# Fitting a Small Helical Protein to a Patch of Phenylalanine and Acid

A phenylalanine sits exposed in a loop of this target, and a glutamate lies a few residues further along the chain. Together they set a binder two different problems: cover a greasy aromatic ring, and get along with a negative charge. Around them is a helix that offers more oily side chains, another phenylalanine and an aspartate.

The target is a DUF1493 family protein from Pantoea, and the sequence shown may be only one of its domains. The binder is a 79-residue minibinder built from helices. Everything below, structures and outcomes alike, comes from computation; none of these proteins has been made or tested in a laboratory.

Target sequence: MCNYSEIEVQAFIRQALPPVITFTLRNITVGEDSPLQDYYEVIDLILLSQKVFEAFNIDAQGFSIEHYTPWIVRGFFARKPAVNLRSALTIDMFVQAAQQGYWPT

Starting binder sequence: MSEEEFERKVDEGFERVKEEFEREVRRKGLDVERYRRKFERFRRRSRSRALYRLLIEIAETGSPFLMRQLAELLVPLFQ

In silico complex, binder last:
């Protein structure tokens, strides 16, 4: 059932994602529990999910992009922090799905 | 890939997604004719590189997963 290590899945995901470059032109590493929606467009996350599900033979029946979009990115000058009504989509969630063999509904 | 093949694959991707989009509209009990017009307007006005990459992947692989996810993304977008 659990044929894939955490490190293996993380490496695959990080290789499949575009680099995140700050305004100072430095690459940053996206944390495993950070919302990917803060860094990537939803369409790119759809493409990522297909690649991960295929690579690790994950049953994707439970995955729906509607659970993770629309995502509100914190406005720098907003009167208050962004409050998202959707769940974060994280690297850790893909790791867990790879180890379980399916995406939880 | 030639420009002609690129355009053909994007068009094929749109056609496949249109079918799944209309199924999703029906499943949610929404007005199919109204949403069909919204889809065609979206198709005519799209300029997104990310969208085109996704459509080409749909055309090349026929992935039911990708078609479903894009359809599920677009229906709420048009509400």
């Amino acid at each position: 059932m659990c044929n894939y290590s955490e490190i293996e899945v993380q490496a695959f995901i990080r290789q499949a994602l575009p680099p995140v470059i700050t305004f100072t032109l430095r690459n940053i590493t996206v944390g495993e529990d950070s919302p990917l929606q803060d860094y990537y467009e939803v369409i790119d996350l759809i493409l990522l999910s297909q690649k991960v599900f295929e690579a690790f033979n994950i049953d994707a029946q439970g995955f729906s992009i509607e659970h993770y979009t629309p995502w509100i990115v914190r406005g720098f000058f907003a009167r208050k922090p962004a409050v998202n009504l959707r769940s974060a989509l994280t690297i850790d969630m893909f790791v867990q799905a790879a180890q379980q063999g399916y995406w939880p509904t | 890939m030639s420009e002609e093949e690129f355009e053909r694959k994007v068009d094929e991707g749109f056609e496949r997604v249109k079918e799944e989009f209309e199924r999703e509209v029906r499943r949610k009990g929404l007005d199919v004719e109204r949403y069909r017009r919204k889809f065609e307007r979206f198709r005519r006005r799209s300029r997104s590189r990310a969208l085109y990459r996704l459509l080409i992947e749909i055309a090349e692989t026929g992935s039911p997963f990708l078609m479903r996810q894009l359809a599920e993304l677009l229906v709420p977008l048009f509400q």

The phenylalanine is the target's F63, and the glutamate is E66. In the starting model, the binder's last helix (helix 4) lies against this region. Its F65 packs into a pocket lined by the target's S49, Q50, F53, A60 and F63. Binder helix 3 runs along the target's I43, D44, I46 and L47, while K28 reaches E66 from helix 1. Each mutant below is compared with the current lead, which changes only when a mutant beats it.

## F65->M

The first mutation is at the centre of the pocket. The binder's F65, on helix 4, touches the target's S49, Q50, F53, A60 and F63, and methionine replaces its ring with a flexible chain.

The mutant is predicted to weaken binding greatly, so the starting design remains the current lead. The model no longer places the binder with any confidence, which leaves no new contacts to describe. Loss of the aromatic ring, in a pocket with two phenylalanines, is a likely reason.

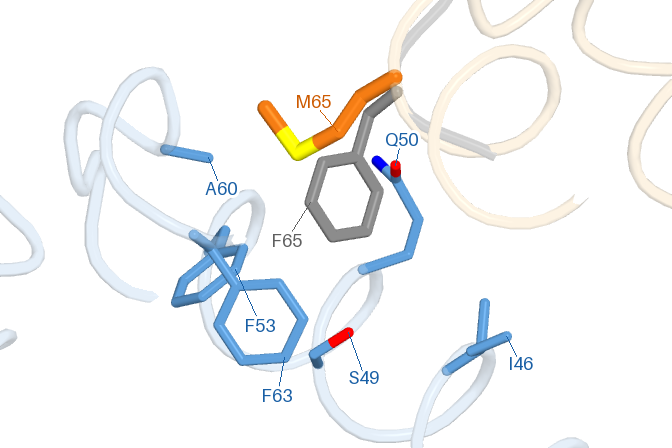
F65->M laid onto the earlier design's pose, with the old side chain in gray, the new one in orange and target residues including F53, A60 and F63 in blue. Here and below, any dashes link polar atoms that lie close in one sampled model; some don't hold up in repeat predictions, and the text doesn't count them.

## K28->Y/L73->E

This mutant changes two helices at once. On helix 1, K28 forms a salt bridge with the target's E66; on helix 4, L73 packs against the target's V42. Tyrosine removes a positive charge, and glutamate puts a negative one in place of an oily side chain.

The modelled interaction gets much weaker, and the lead stays put. Neither new side chain has a dependable position. Both mutations make the binder more negative near an acidic residue, which may explain the loss, but the pair can't show which matters more.

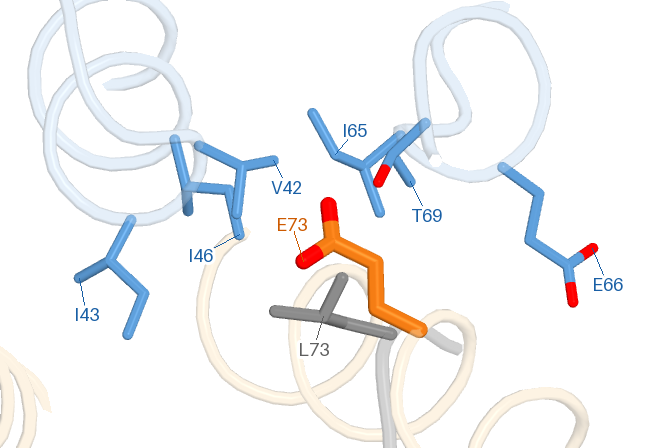
L73->E laid onto the earlier design's pose, near the target's V42, I65 and E66.

## R53->Y

R53 sits on helix 3 and forms a salt bridge with the target's D44. Tyrosine is large and can still be polar at its tip, but it carries no positive charge.

Binding is predicted to weaken by a large margin, and the lead is unchanged. The binding pose becomes unreliable. The probable cause is that D44 loses its opposite charge.

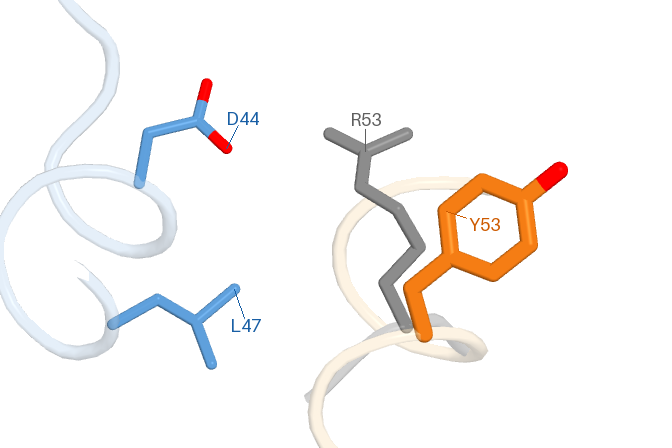
R53->Y laid onto the earlier design's pose, with the target's D44 and L47.

## L51->F

Also on helix 3, L51 packs against the target's I43. Phenylalanine keeps the greasy character but is bulkier.

This mutant, too, is predicted to weaken binding greatly, and the lead carries on as before. No trustworthy arrangement emerges from the model. Since both side chains are oily, size or shape is the likelier problem.

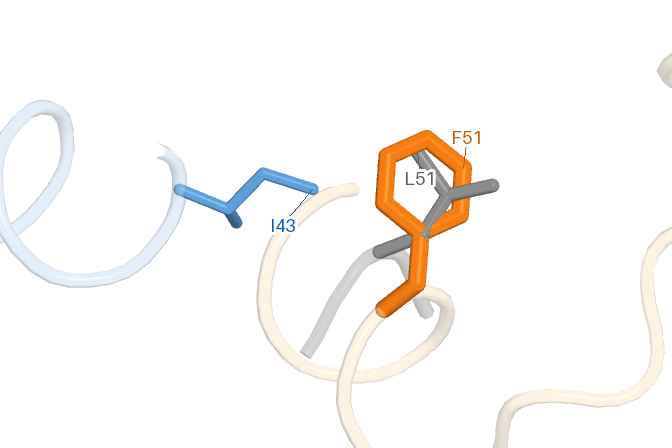
L51->F laid onto the earlier design's pose, beside the target's I43.

## L66->N

L66 is the neighbour of F65 on helix 4, and it packs against the target's I46 and Q50. Asparagine is smaller and polar.

The modelled interaction becomes far weaker, so the current lead stands. Once again the interface can't be placed with confidence. A polar side chain is probably a poor exchange for leucine beside I46.

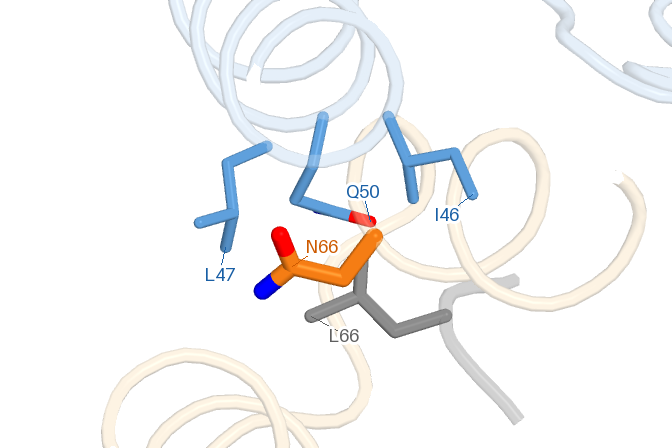
L66->N laid onto the earlier design's pose, with the target's I46, L47 and Q50.

## Q69->R

Q69, on helix 4, does two jobs. It packs against the target's I46 and F63, and its side chain hydrogen-bonds to the backbone of F63 and I65. Arginine is longer and positively charged.

A large loss of binding is predicted, and the lead does not move. The model gives no clear view of where the arginine goes. It may simply be too long for a spot that glutamine fills well.

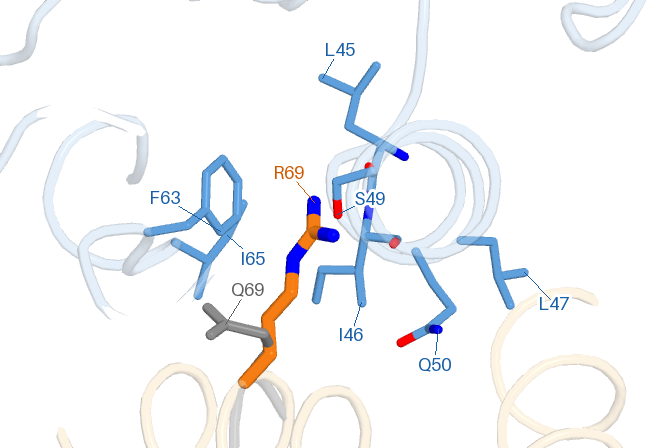
Q69->R laid onto the earlier design's pose, near the target's I46, F63 and I65.

## E24->I/R53->W

E24, on helix 1, lies close to the target's E66, where two negative charges face each other. R53 is the helix 3 partner of the target's D44. Isoleucine removes the first charge, and tryptophan removes the second.

The pair is predicted to weaken binding severely, and the lead is kept. Neither new residue settles into a credible position. Losing the positive charge opposite D44 fits the result, as it did with tyrosine, but the effect of E24->I alone stays hidden.

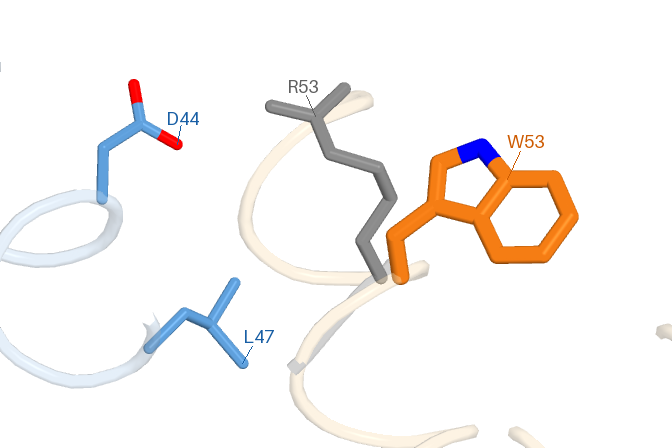
R53->W laid onto the earlier design's pose, with the target's D44 and L47.

## K28->E

Here K28 changes alone. Its salt bridge with the target's E66 is exposed to a full reversal of charge, from positive to negative.

The mutant is predicted to bind far more weakly, and the lead remains. The pose loses its reliability. Repulsion between two glutamates is the natural explanation.

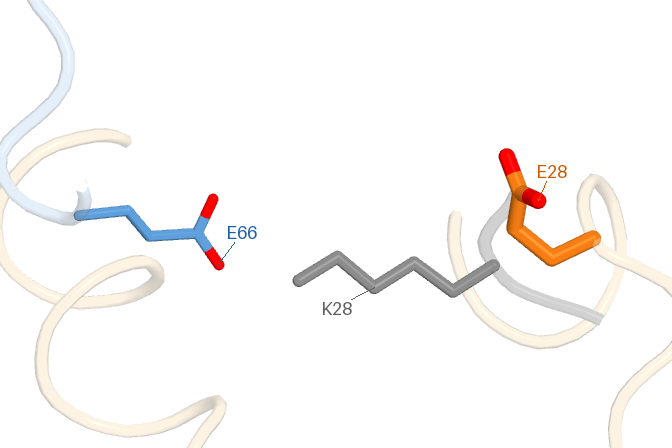
K28->E laid onto the earlier design's pose, opposite the target's E66.

## M67->I

M67 is on helix 4 but makes no lasting contact with the target. Isoleucine is also oily, with a branched and stiffer side chain.

This mutation is predicted to strengthen binding, and the mutant becomes the current lead. Residue 67 still has no steady contact with the target, so the interface doesn't explain the gain. An effect within the binder itself is possible, but that is a guess.

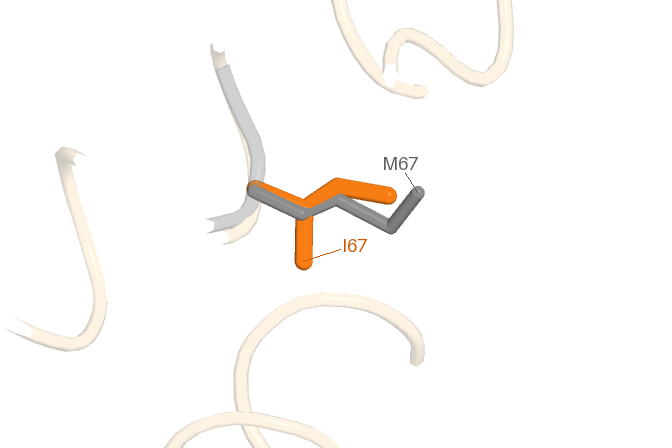
M67->I on binder helix 4, with no target residue close enough to be drawn.

## F65->L

With I67 in place, the pocket residue changes again. F65 still packs against the target's S49, Q50, F53, A60 and F63; leucine is oily but smaller, and has no ring.

The modelled interaction weakens greatly, and the I67 design stays in the lead. There is no dependable pose to read. Leucine shares with methionine the lack of an aromatic ring, which again seems the simplest reason.

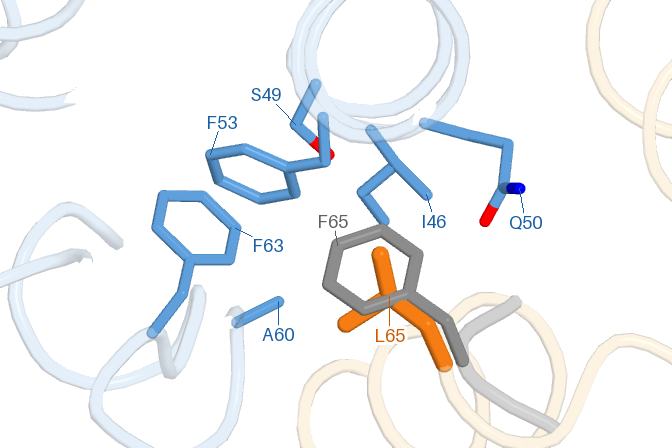
F65->L in the pocket formed by target residues including S49, F53, A60 and F63.

## E57->H

E57, on helix 3, lies against the target's L47. Histidine swaps its acid for a ring that is usually neutral or partly charged.

Binding is predicted to be much weaker, so the lead is retained. The binder shifts on the target, and H57 only grazes L47. The lost contact is consistent with the drop, though it hardly seems enough to account for all of it.

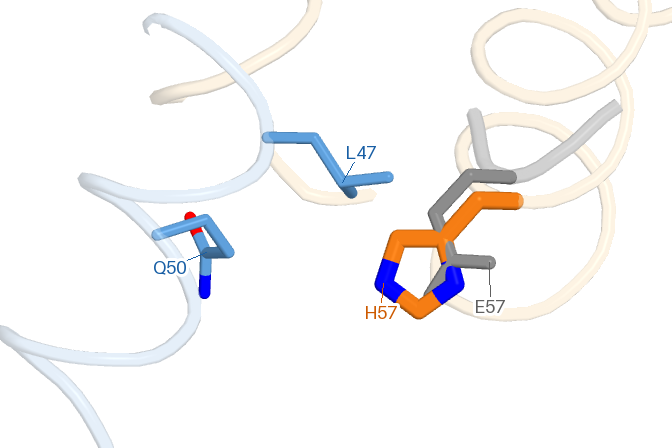
E57->H near the target's L47 and Q50.

## T61->I

T61 sits on helix 3, without a steady contact to the target. Isoleucine replaces its polar hydroxyl with more oily bulk.

A large weakening is predicted, and the lead holds. The model can't place this mutant reliably. The contacts offer no explanation, since T61 had none to lose.

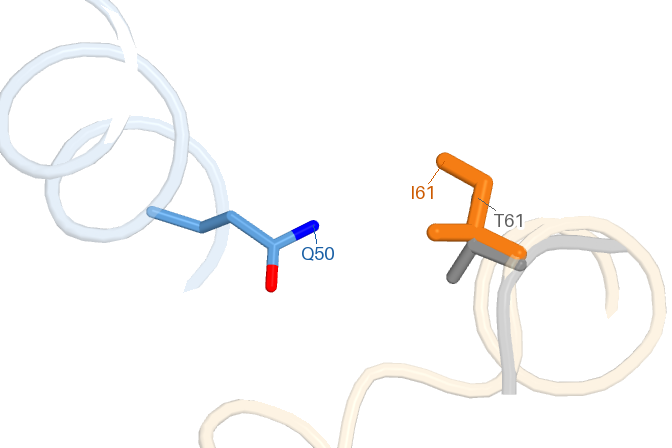
T61->I laid onto the earlier design's pose, with the target's Q50.

## E57->A/P76->I

E57 returns, now paired with a residue on helix 4. E57 packs against the target's L47, and P76 against E66. Alanine is small and neutral; isoleucine is oily and, unlike proline, has an ordinary backbone.

The mutant is predicted to weaken binding greatly, leaving the lead as it was. The binder now adopts a different pose, in which A57 has only slight contact with the target's L25 and I76 packs against its F77. Losing the original contacts with L47 and E66 may contribute, but the two mutations can't be separated.

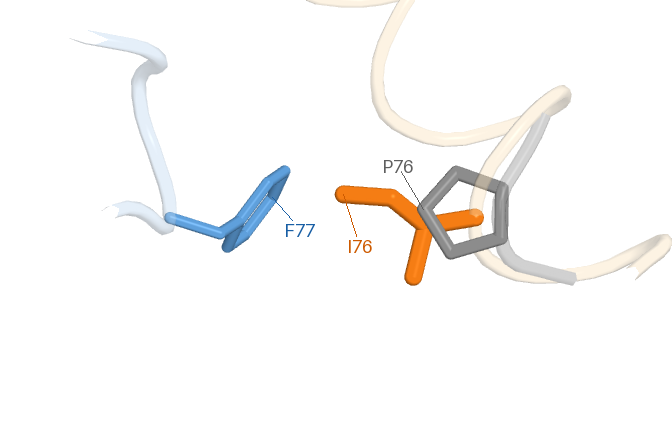
P76->I near the target's F77, with the old binder laid onto the new pose.

## E72->Q

E72, on helix 4, has a mixed role. It hydrogen-bonds to the target's S64, yet its negative charge lies close to that of E66. Glutamine is almost the same size but neutral.

The modelled interaction gets stronger, and this mutant takes over as the current lead, carrying both I67 and Q72. Q72 keeps the hydrogen bond to S64 and packs against E66. Relief from the clash of like charges probably helps.

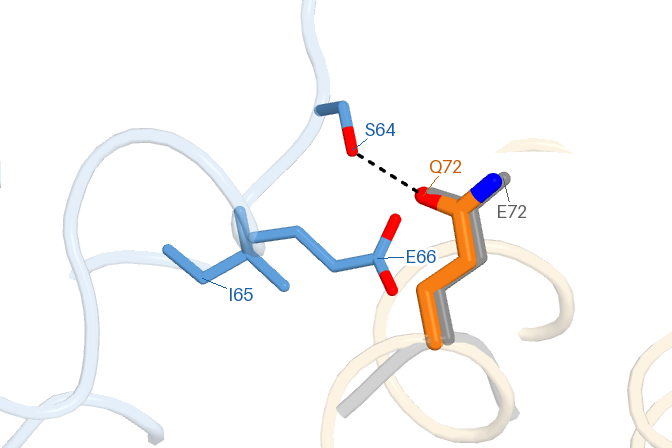
E72->Q beside the target's S64, I65 and E66.

## F65->L, on the new lead

The same leucine mutation is now made alongside Q72. F65 has kept its full set of neighbours: the target's S49, Q50, F53, A60 and F63.

Binding is again predicted to weaken by a wide margin, and the lead doesn't change. The pose is still not credible. The neutral residue at 72 evidently doesn't make up for the change at 65, where the missing ring remains the likely cause.

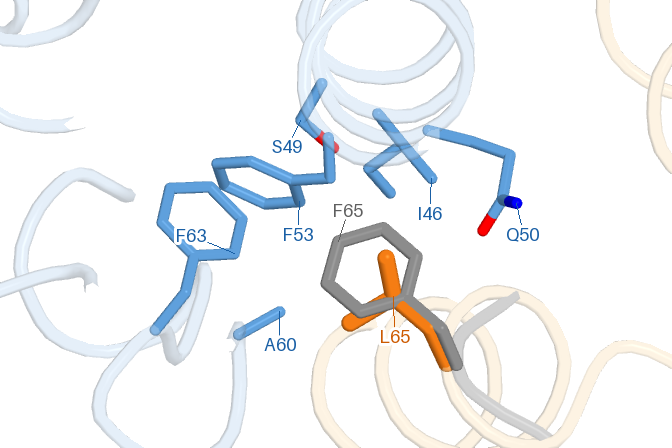
F65->L on the later lead, with target residues including F53, A60 and F63.

## A50->F/R53->H

Both mutations are on helix 3. A50 packs against the target's I43, and R53 holds its salt bridge with D44. Phenylalanine adds much bulk, while histidine is shorter than arginine and less reliably charged.

This pair is predicted to be far weaker, and the lead survives. Neither side chain can be placed with confidence. Crowding at 50 and a poorer charge match at 53 are both plausible, and the mutant doesn't tell them apart.

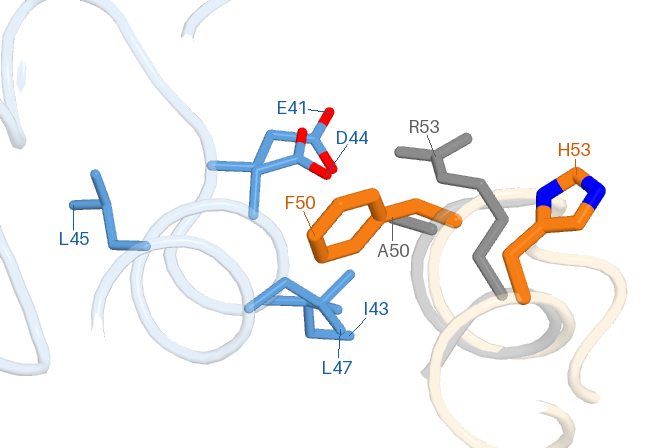
A50->F/R53->H laid onto the earlier design's pose, near the target's E41, I43 and D44.

## A50->N/P76->S

A50 packs against the target's I43, and P76 has only a light touch on E66. Asparagine brings a modest polar group to helix 3; serine brings a small one to helix 4.

The mutant is predicted to strengthen binding and becomes the current lead. N50 keeps its contact with I43 and gains hydrogen bonds to E41 and D44. S76 makes only faint contact with E66 and T69, and Q72 no longer packs against E66. The new hydrogen bonds are a reasonable source of the gain, but serine's share is unknown.

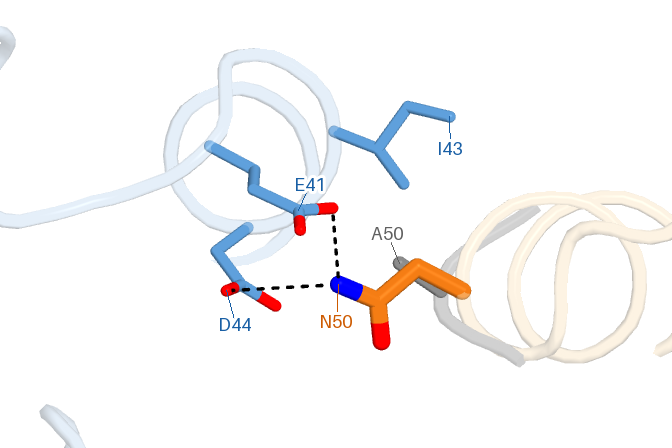
A50->N with the target's E41, I43 and D44.

## The final design

The last lead is the best design overall, and its binding is predicted to be far stronger than that of the starting design. It carries A50->N, M67->I, E72->Q and P76->S.

Final binder sequence: MSEEEFERKVDEGFERVKEEFEREVRRKGLDVERYRRKFERFRRRSRSRNLYRLLIEIAETGSPFLIRQLAQLLVSLFQ

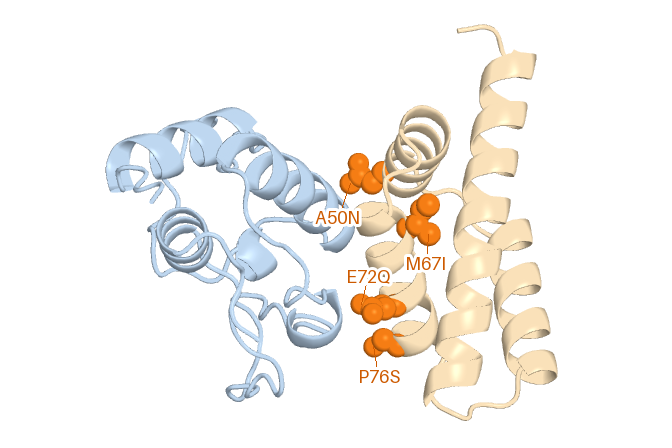
The whole final complex, with the target in pale blue, the binder in pale orange and the side chains that differ from the start as orange spheres.

## What this target wants from a binder

The predictions favor an aromatic side chain at binder position 65, in the pocket around the target's F53 and F63. Neither methionine nor leucine substitutes for it. Beside it, they favor leucine over asparagine at 66, and glutamine over arginine at 69, where packing and hydrogen bonds combine.

Charge needs matching on both sides of the site. A positive residue at 28 suits the target's E66, and glutamate there is predicted to be costly. Arginine at 53 suits D44: tyrosine alone does badly, and tryptophan and histidine also fail, though each came with a second mutation. At 72, neutral glutamine is favored over glutamate, keeping the bond to S64 without adding another negative charge near E66.

On helix 3, leucine at 51 is favored over the bulkier phenylalanine. A small polar asparagine at 50 looks promising for reaching E41 and D44, although it was tested only together with P76->S. Bulk at 50 looks risky, but that evidence is also shared with another change. Oily leucine at 73 remains the safer choice beside V42, with the same caution.

Finally, contacts aren't the whole story. Isoleucine is favored at 67 and disfavored at 61, yet neither original residue steadily touches the target. Such positions deserve testing one at a time.